Variants of a minibinder against ribonuclease VapC

Our target was ribonuclease VapC from a Gammaproteobacteria bacterium, with this sequence: MILVDTSIWIDYFNAYASREAGFLTLCIAQSRPIVLPGLVLTETLQGVRDAASAARVAGVLSTFELTPEFERSDHEQAAAIYRTCRARGSTPRSAIDCLIAQLCLRYGYELLTHDRDFEGIARCFPLKRVSPDPGVQELAAPYPVSSTALSRRRASAPRRSSRA

The minibinder started out like this: MSRKEKLAKELSELFKEAKSEEEEDVLFVALRLRQIGDDDKEAEEKAKEFMKREGLEPEEYKDLYKKMFEIYRKYHD

This is the structural model for those sequences.
């Protein structure tokens, strides 16, 4: 299951050409499981300027399953994530990033983000993230298992048989 | 093959026609505009706005994004 953070939803709804928004577009086209934290729902909707646009965005977002509610232990673990990362020189910018990371660690979600704060958390914790180049790599398969999006790579990739 | 698998296959084939990151970006934006609920006319207008914002000439990409709209219509009501 893929957890998509606010930065990617903003790019998606504003038609920005980020690789991560392209990956999200493919996930939706392939009906891949996407989860939505309540915090991300709030942040995404609060950024929309008018009621008609907010209703359209809310309508799209309503099709995704919300993550489970935070338990007391999730808040305590998010604080521990923050302290550990700070002690290792990678201070997170917000408690929200640590809560998002806690959800991913607890439930085994893969995180789709372009926020560099999660790079620092990933150095300290086994945070699963979608590939550093998450673009069209997942599109090449009719099911969500393939990394054969090698077709985007330069012709320099060695092929097993042809080596040509 | 399921309807979703056929869509994924046709999308994969169309994305293979893209010869640059710019062409891929146009295809992704076109698909996204249809996913959000824009019809072909609205999606084309917004795709042109995206292309102009990025310094791209829409006529050069028309064949690609029109093919994307055709694929989307084929697999959606």
């Amino acid at each position: 299951m893929i957890l998509v953070d606010t930065s990617i939803w903003i790019d998606y709804f504003n038609a920005y050409a980020s690789r991560e928004a392209g990956f999200l577009t493919l996930c939706i086209a392939q009906s891949r499981p996407i989860v939505l934290p309540g915090l991300v729902l709030t942040e995404t909707l609060q950024g929309v300027r008018d009621a008609a646009s907010a209703a359209r965005v809310a309508g799209v977002l309503s099709t995704f399953e919300l993550t489970p509610e935070f338990e007391r232990s999730d808040h305590e673990q998010a604080a521990a994530i923050y302290r550990t990362c700070r002690a290792r020189g990678s201070t997170p910018r917000s408690a929200i990033d640590c809560l998002i990371a806690q959800l991913c660690l607890r439930y085994g979600y893969e995180l789709l983000t372009h926020d560099r704060d999660f790079e620092g958390i990933a150095r300290c914790f086994p945070l699963k993230r979608v590939s550093p180049d998450p673009g069209v790599q997942e599109l090449a398969a009719p099911y969500p298992v393939s990394s054969t999006a090698l077709s985007r790579r330069r012709a320099s990739a060695p092929r097993r048989s042809s080596r040509a | 093959m399921s309807r979703k698998e056929k869509l994924a296959k046709e999308l994969s084939e169309l994305f293979k026609e893209a010869k640059s990151e710019e062409e891929e970006d146009v295809l992704f934006v076109a698909l996204r505009l249809r996913q959000i609920g824009d019809d072909d006319k609205e999606a084309e207008e917004k795709a042109k706005e995206f292309m102009k914002r990025e310094g791209l000439e829409p006529e050069e990409y028309k064949d690609l994004y029109k093919k994307m709209f055709e694929i989307y219509r084929k697999y959606h009501d």

Every structure and binding effect I describe was predicted by computation, not measured.

The first variant changed the binder's lysine 4 to tyrosine, alanine 8 to leucine and aspartate 38 to tyrosine. The predicted hold on the target was far tighter. In helix 1, Tyr4 traded the lysine's hydrogen bond with target Ser31 for one to the backbone of target Gln30, and Leu8 rested against that glutamine, which alanine had only grazed. In a loop, Tyr38 lay against target Arg56, replacing a salt bridge. Larger side chains may have buried more surface, but the binder also shifted, and no single edit could take the credit. This became the parent sequence, the base for further edits.

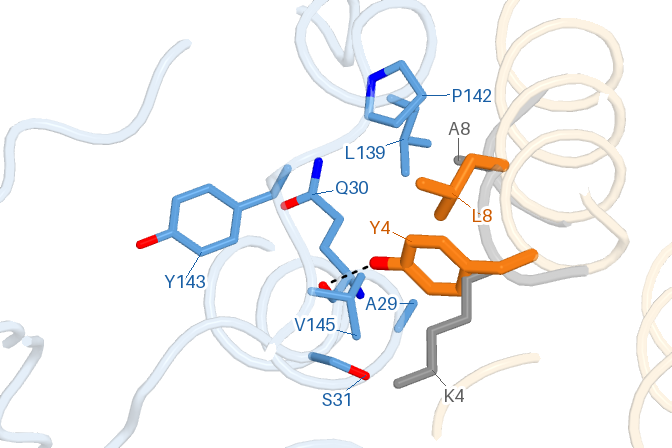
Lysine 4 to tyrosine and alanine 8 to leucine near target Gln30 and Ser31, the old binder overlaid on the new pose, with old side chains gray, new ones orange and target residues blue. These views use one predicted model apiece and draw its polar contacts as dashes; only those that persist from model to model count as bonds in the text.

The variant with leucine 8 to tryptophan, aspartate 25 to tyrosine and glycine 37 to tyrosine was predicted to bind far less tightly than the parent sequence. Leu8 had touched target Gln30, and Asp25 target Ala17, but now the binder could not be placed reliably. The added bulk may not have fitted. The parent sequence stood.

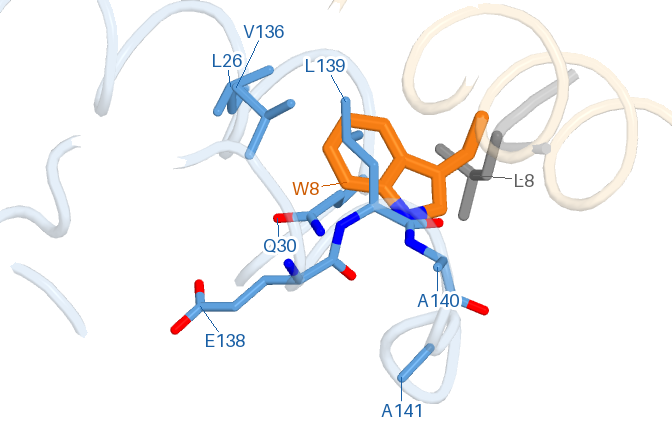
Leucine 8 to tryptophan, overlaid on the parent's pose, near target Gln30 and Leu139.

Once leucine 7 to phenylalanine was introduced, the design became a tighter binder in the prediction. Neither side chain made lasting contact with the target from this helix 1 position, so although the binder shifted, the contacts did not explain the gain. Phe7 joined the parent sequence.

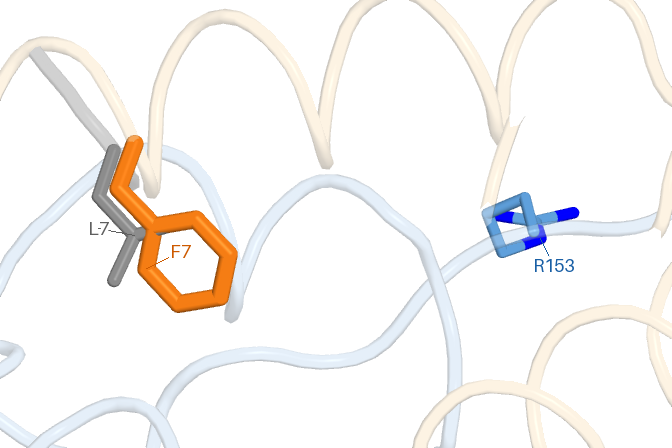
Leucine 7 to phenylalanine, with target Arg153.

Given phenylalanine 28 to tyrosine, isoleucine 36 to tryptophan and arginine 53 to methionine, the expected binding was greatly diminished. The binder moved, and in helix 2, Tyr28 lost contact with target Thr25, while Trp36 gained a hydrogen bond to target Tyr12. In helix 3, Met53 gave up the arginine's hydrogen bonds to the target backbone at Asn14 and Ala15. The losses plausibly outweighed the gains, and none of these edits was kept.

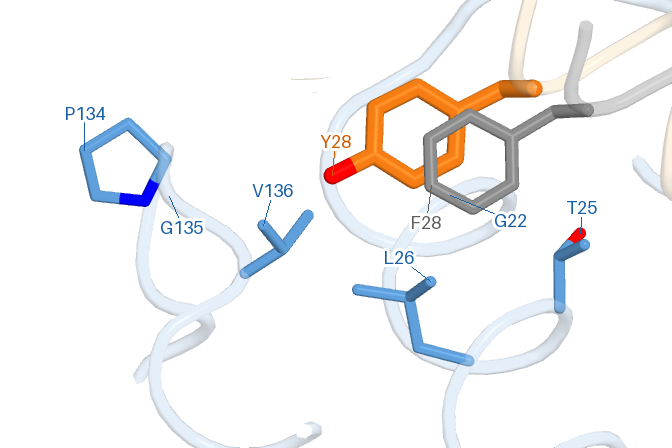
Phenylalanine 28 to tyrosine, beside target Gly22, Thr25 and Leu26.

What arginine 53 to tryptophan produced was weaker predicted binding. Arg53 had bonded to that same stretch of backbone and leaned on target Tyr16, whereas tryptophan, in a shifted pose, only brushed target Arg160. Exposed backbone probably suited a long, flexible hydrogen-bond donor better than either tryptophan or methionine. Arg53 stayed.

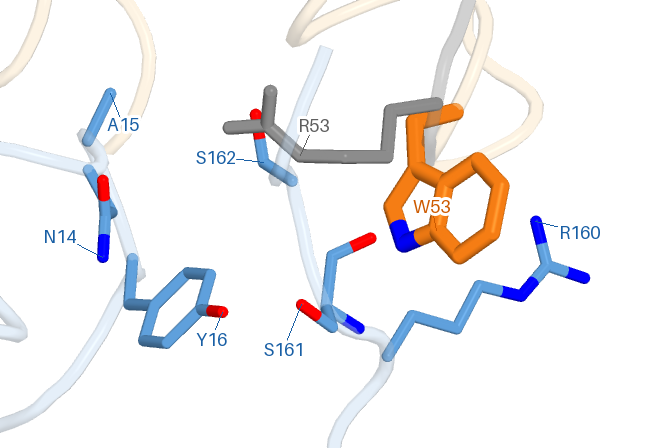
Arginine 53 to tryptophan, with target Asn14, Ala15, Tyr16 and Arg160.

Next came aspartate 25 to glycine, and the modelled hold was looser. Contact with target Ala17 disappeared, and the binder's Arg32 and Arg53 lost hydrogen bonds to the target backbone at Asp11 and Ala15, respectively. Glycine, which has no side chain and tends to destabilize helices, may have unsettled helix 2 and its neighbours. The edit was dropped.

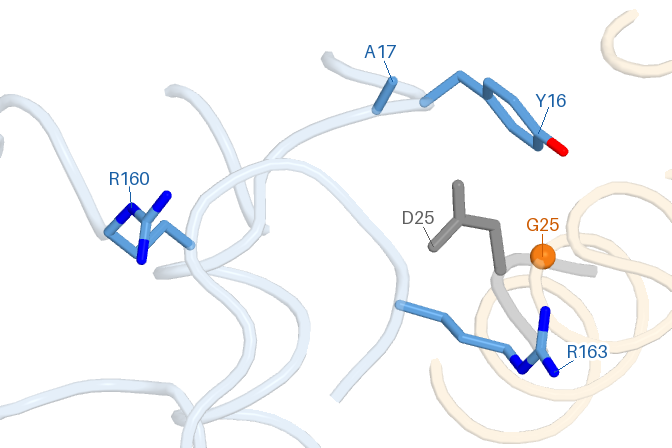
Aspartate 25 to glycine, near target Tyr16 and Ala17.

The leucine 31 to histidine variant was computed to bind far less tightly than the parent sequence. Leu31, in helix 2, had sat against target Thr25, and with histidine no dependable binding arrangement emerged. I would infer that a polar ring was a poor substitute in a snug, nonpolar contact. Leucine remained.

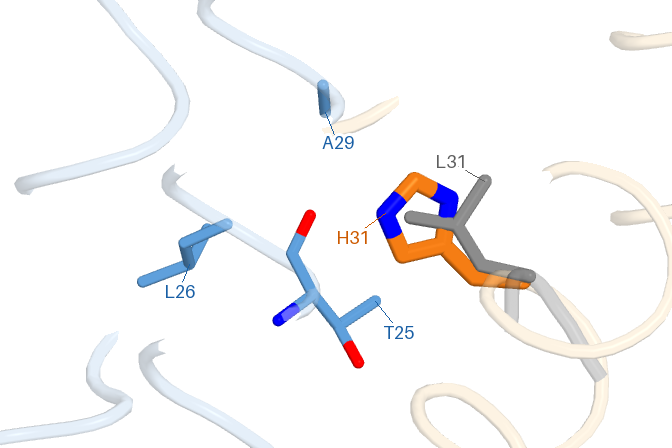
Leucine 31 to histidine, overlaid on the parent's pose, near target Thr25, Leu26 and Ala29.

Once phenylalanine 28 to asparagine went in, the design became a far tighter predicted binder. The ring had lain across target Gly22, Thr25 and Leu26. Asparagine still touched Gly22 and Thr25, but also hydrogen-bonded to the glycine's backbone and to the threonine. Meanwhile, binder Phe15 reached target Leu26, and binder Arg32 settled against Thr25 and bonded to the backbone of target Tyr12. A small amide apparently satisfied polar groups here while leaving its neighbours room. Asn28 entered the parent sequence.

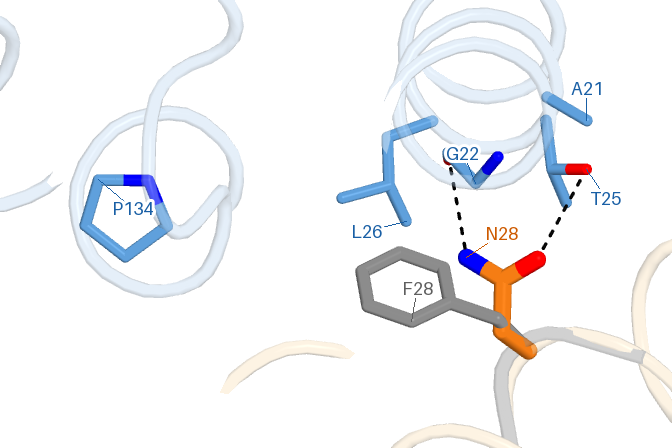
Phenylalanine 28 to asparagine, beside target Gly22, Thr25 and Leu26.

Given phenylalanine 7 to leucine, glutamate 21 to tyrosine and asparagine 28 to histidine, binding was expected to be sharply diminished. The pose changed, and Tyr21 met target Arg159 and Arg160. His28 kept the bond to target Gly22 but lost target Thr25, as tyrosine had at that position. That loss may have mattered, though the favorable Phe7 was removed at the same time. The parent sequence was unchanged.

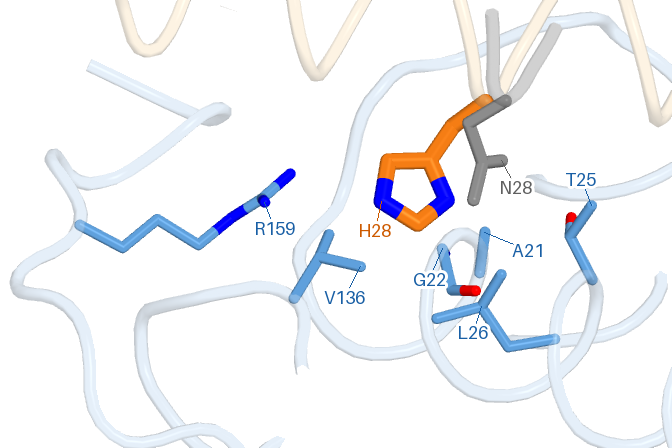
Asparagine 28 to histidine, with target Gly22, Thr25 and Leu26.

What isoleucine 36 to tryptophan produced on its own was weaker computed binding. Ile36 had nestled against target Tyr12, Phe13 and Arg56. Trp36 reached target Val60 and added hydrogen bonds to Tyr12 and, through its backbone, Arg56, but binder Gly37 lost its own backbone bond to Arg56. Perhaps the large ring strained the adjoining loop despite its new contacts. Isoleucine was retained.

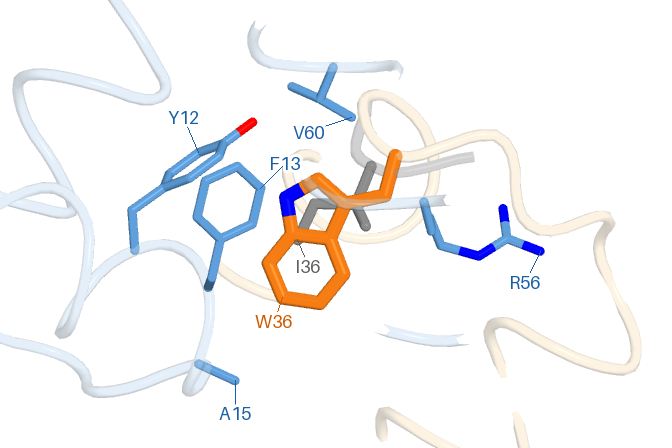
Isoleucine 36 to tryptophan, among target Tyr12, Phe13, Arg56 and Val60.

Then we had glutamate 21 to histidine, and the predicted hold was neither tighter nor looser. Neither residue engaged the target consistently from this spot in helix 2, which probably explained the indifference. The edit was not carried forward.

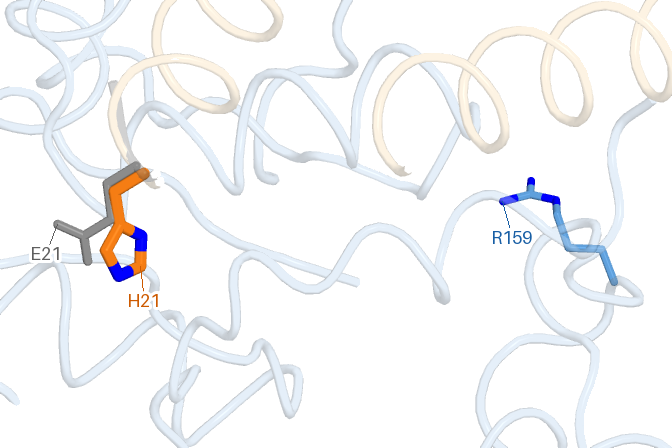
Glutamate 21 to histidine, with target Arg159.

The variant combining arginine 32 to valine, tyrosine 38 to tryptophan and glutamate 42 to arginine was modelled as binding far less tightly than the parent sequence. It had no trustworthy placement on the target. Arg32 had hydrogen-bonded to target Thr25 and to the target backbone at Asp11, Tyr12 and Tyr16, which valine's side chain cannot do. That made it my main suspect, although both other edits lay near target Arg56, where added bulk or positive charge could also have hurt. All three were discarded.

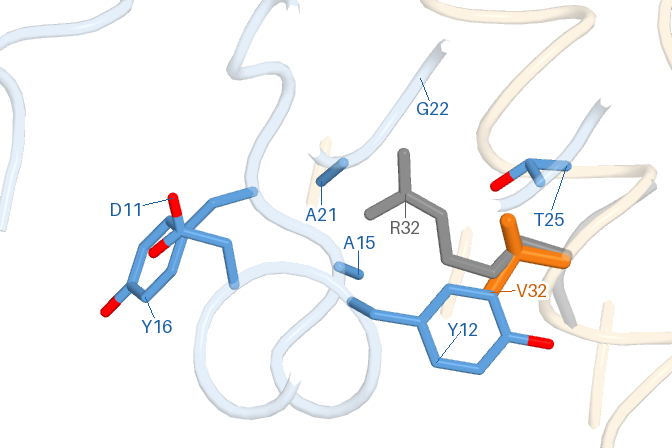
Arginine 32 to valine, overlaid on the parent's pose, near target Asp11, Tyr12, Tyr16 and Thr25.

With tyrosine 4 to arginine introduced, the design was predicted to be neither a tighter nor a weaker binder. Arginine exchanged the tyrosine's contacts with target Gln30 for a hydrogen bond to target Ser31, seemingly an even trade between adjacent polar partners. Tyr4 stayed.

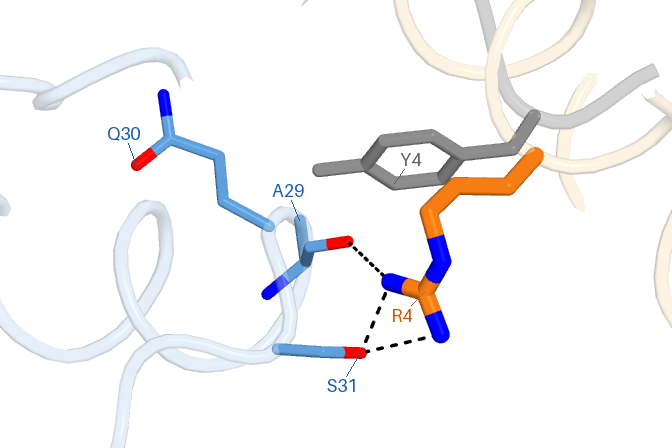
Tyrosine 4 to arginine, beside target Gln30 and Ser31.

Given glutamate 42 to phenylalanine, the expected binding was essentially unaltered. Glu42, in helix 3, had only skimmed target Arg56, and phenylalanine found no stable partner. Binder Arg32 lost its bond to the backbone of target Tyr12, as it had in the previous variant, suggesting that this particular bond mattered little. The parent sequence kept its glutamate.

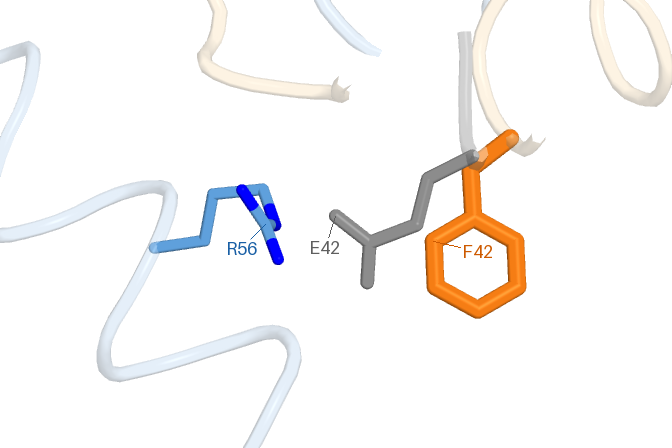
Glutamate 42 to phenylalanine, with target Arg56.

What leucine 8 to valine produced was much the same predicted binding. Leu8 by now touched both Gln30 and Leu139 of the target. Valine kept only Leu139, with which binder Phe15 lost contact. A shorter nonpolar side chain seemed sufficient, but Leu8 remained in place.

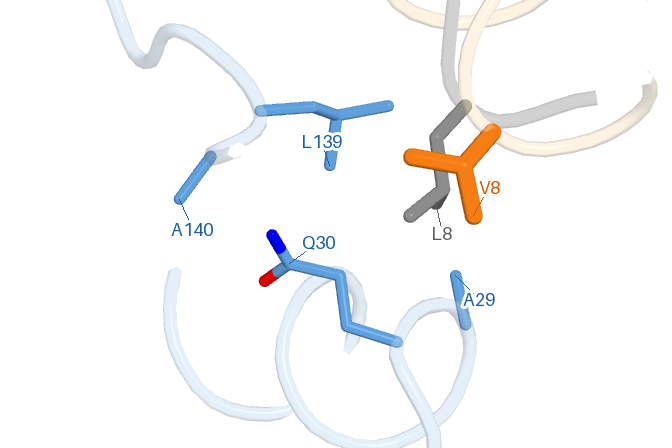
Leucine 8 to valine, near target Gln30 and Leu139.

Another edit was alanine 47 to leucine, and the computed hold was neither tighter nor looser. This helix 3 position had no persistent target contact with either residue, so the extra bulk presumably had nothing to grip. It was not adopted.

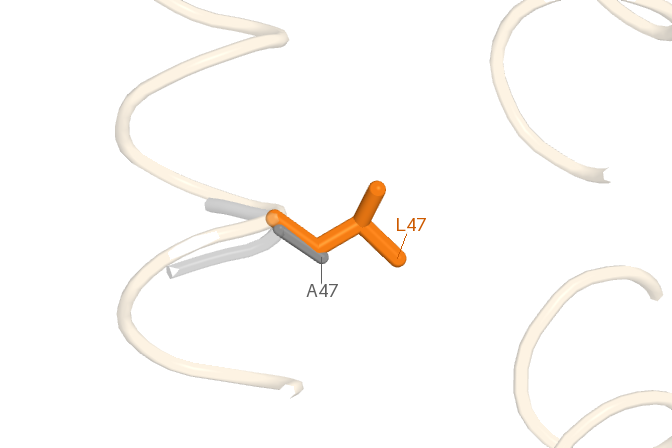
Alanine 47 to leucine, with no target residue close enough to draw.

The best design overall, then, carried Tyr4, Phe7, Leu8, Asn28 and Tyr38. It was predicted to bind far more tightly than the starting design, with a confidently modelled interface. Here is its sequence: MSRYEKFLKELSELFKEAKSEEEEDVLNVALRLRQIGYDDKEAEEKAKEFMKREGLEPEEYKDLYKKMFEIYRKYHD

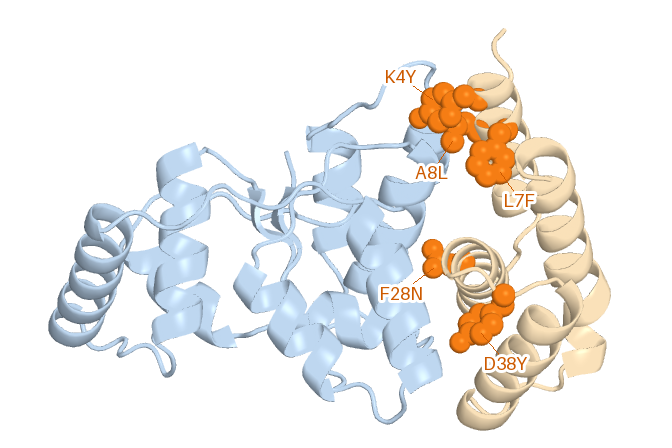
The whole final complex, target pale blue and binder pale orange, with side chains that differ from the start as orange spheres.

So what did this target want from a binder? The predictions favored an interface centred on helix 2, with a small amide at position 28 to bond with target Gly22 and Thr25, and arginine at 32 to reach the target backbone. Alongside these, they favored moderately sized nonpolar side chains: leucine at 31 against target Thr25, and isoleucine at 36 against target Tyr12 and Phe13. Binder Gln35 also bonded to Tyr12 and Thr25, but was never varied.

Around that core, they favored aspartate at 25, a backbone-binding arginine at 53 and, for unclear reasons, phenylalanine at 7. Binder Tyr4, Leu8 and Tyr38 helped as a group, with arginine tolerated at 4 and valine at 8, while single edits at 21, 42 and 47 made little difference. The predictions argued against glycine at 25, histidine at 31 and tryptophan at 36 or 53, and they preferred asparagine to a ring at 28.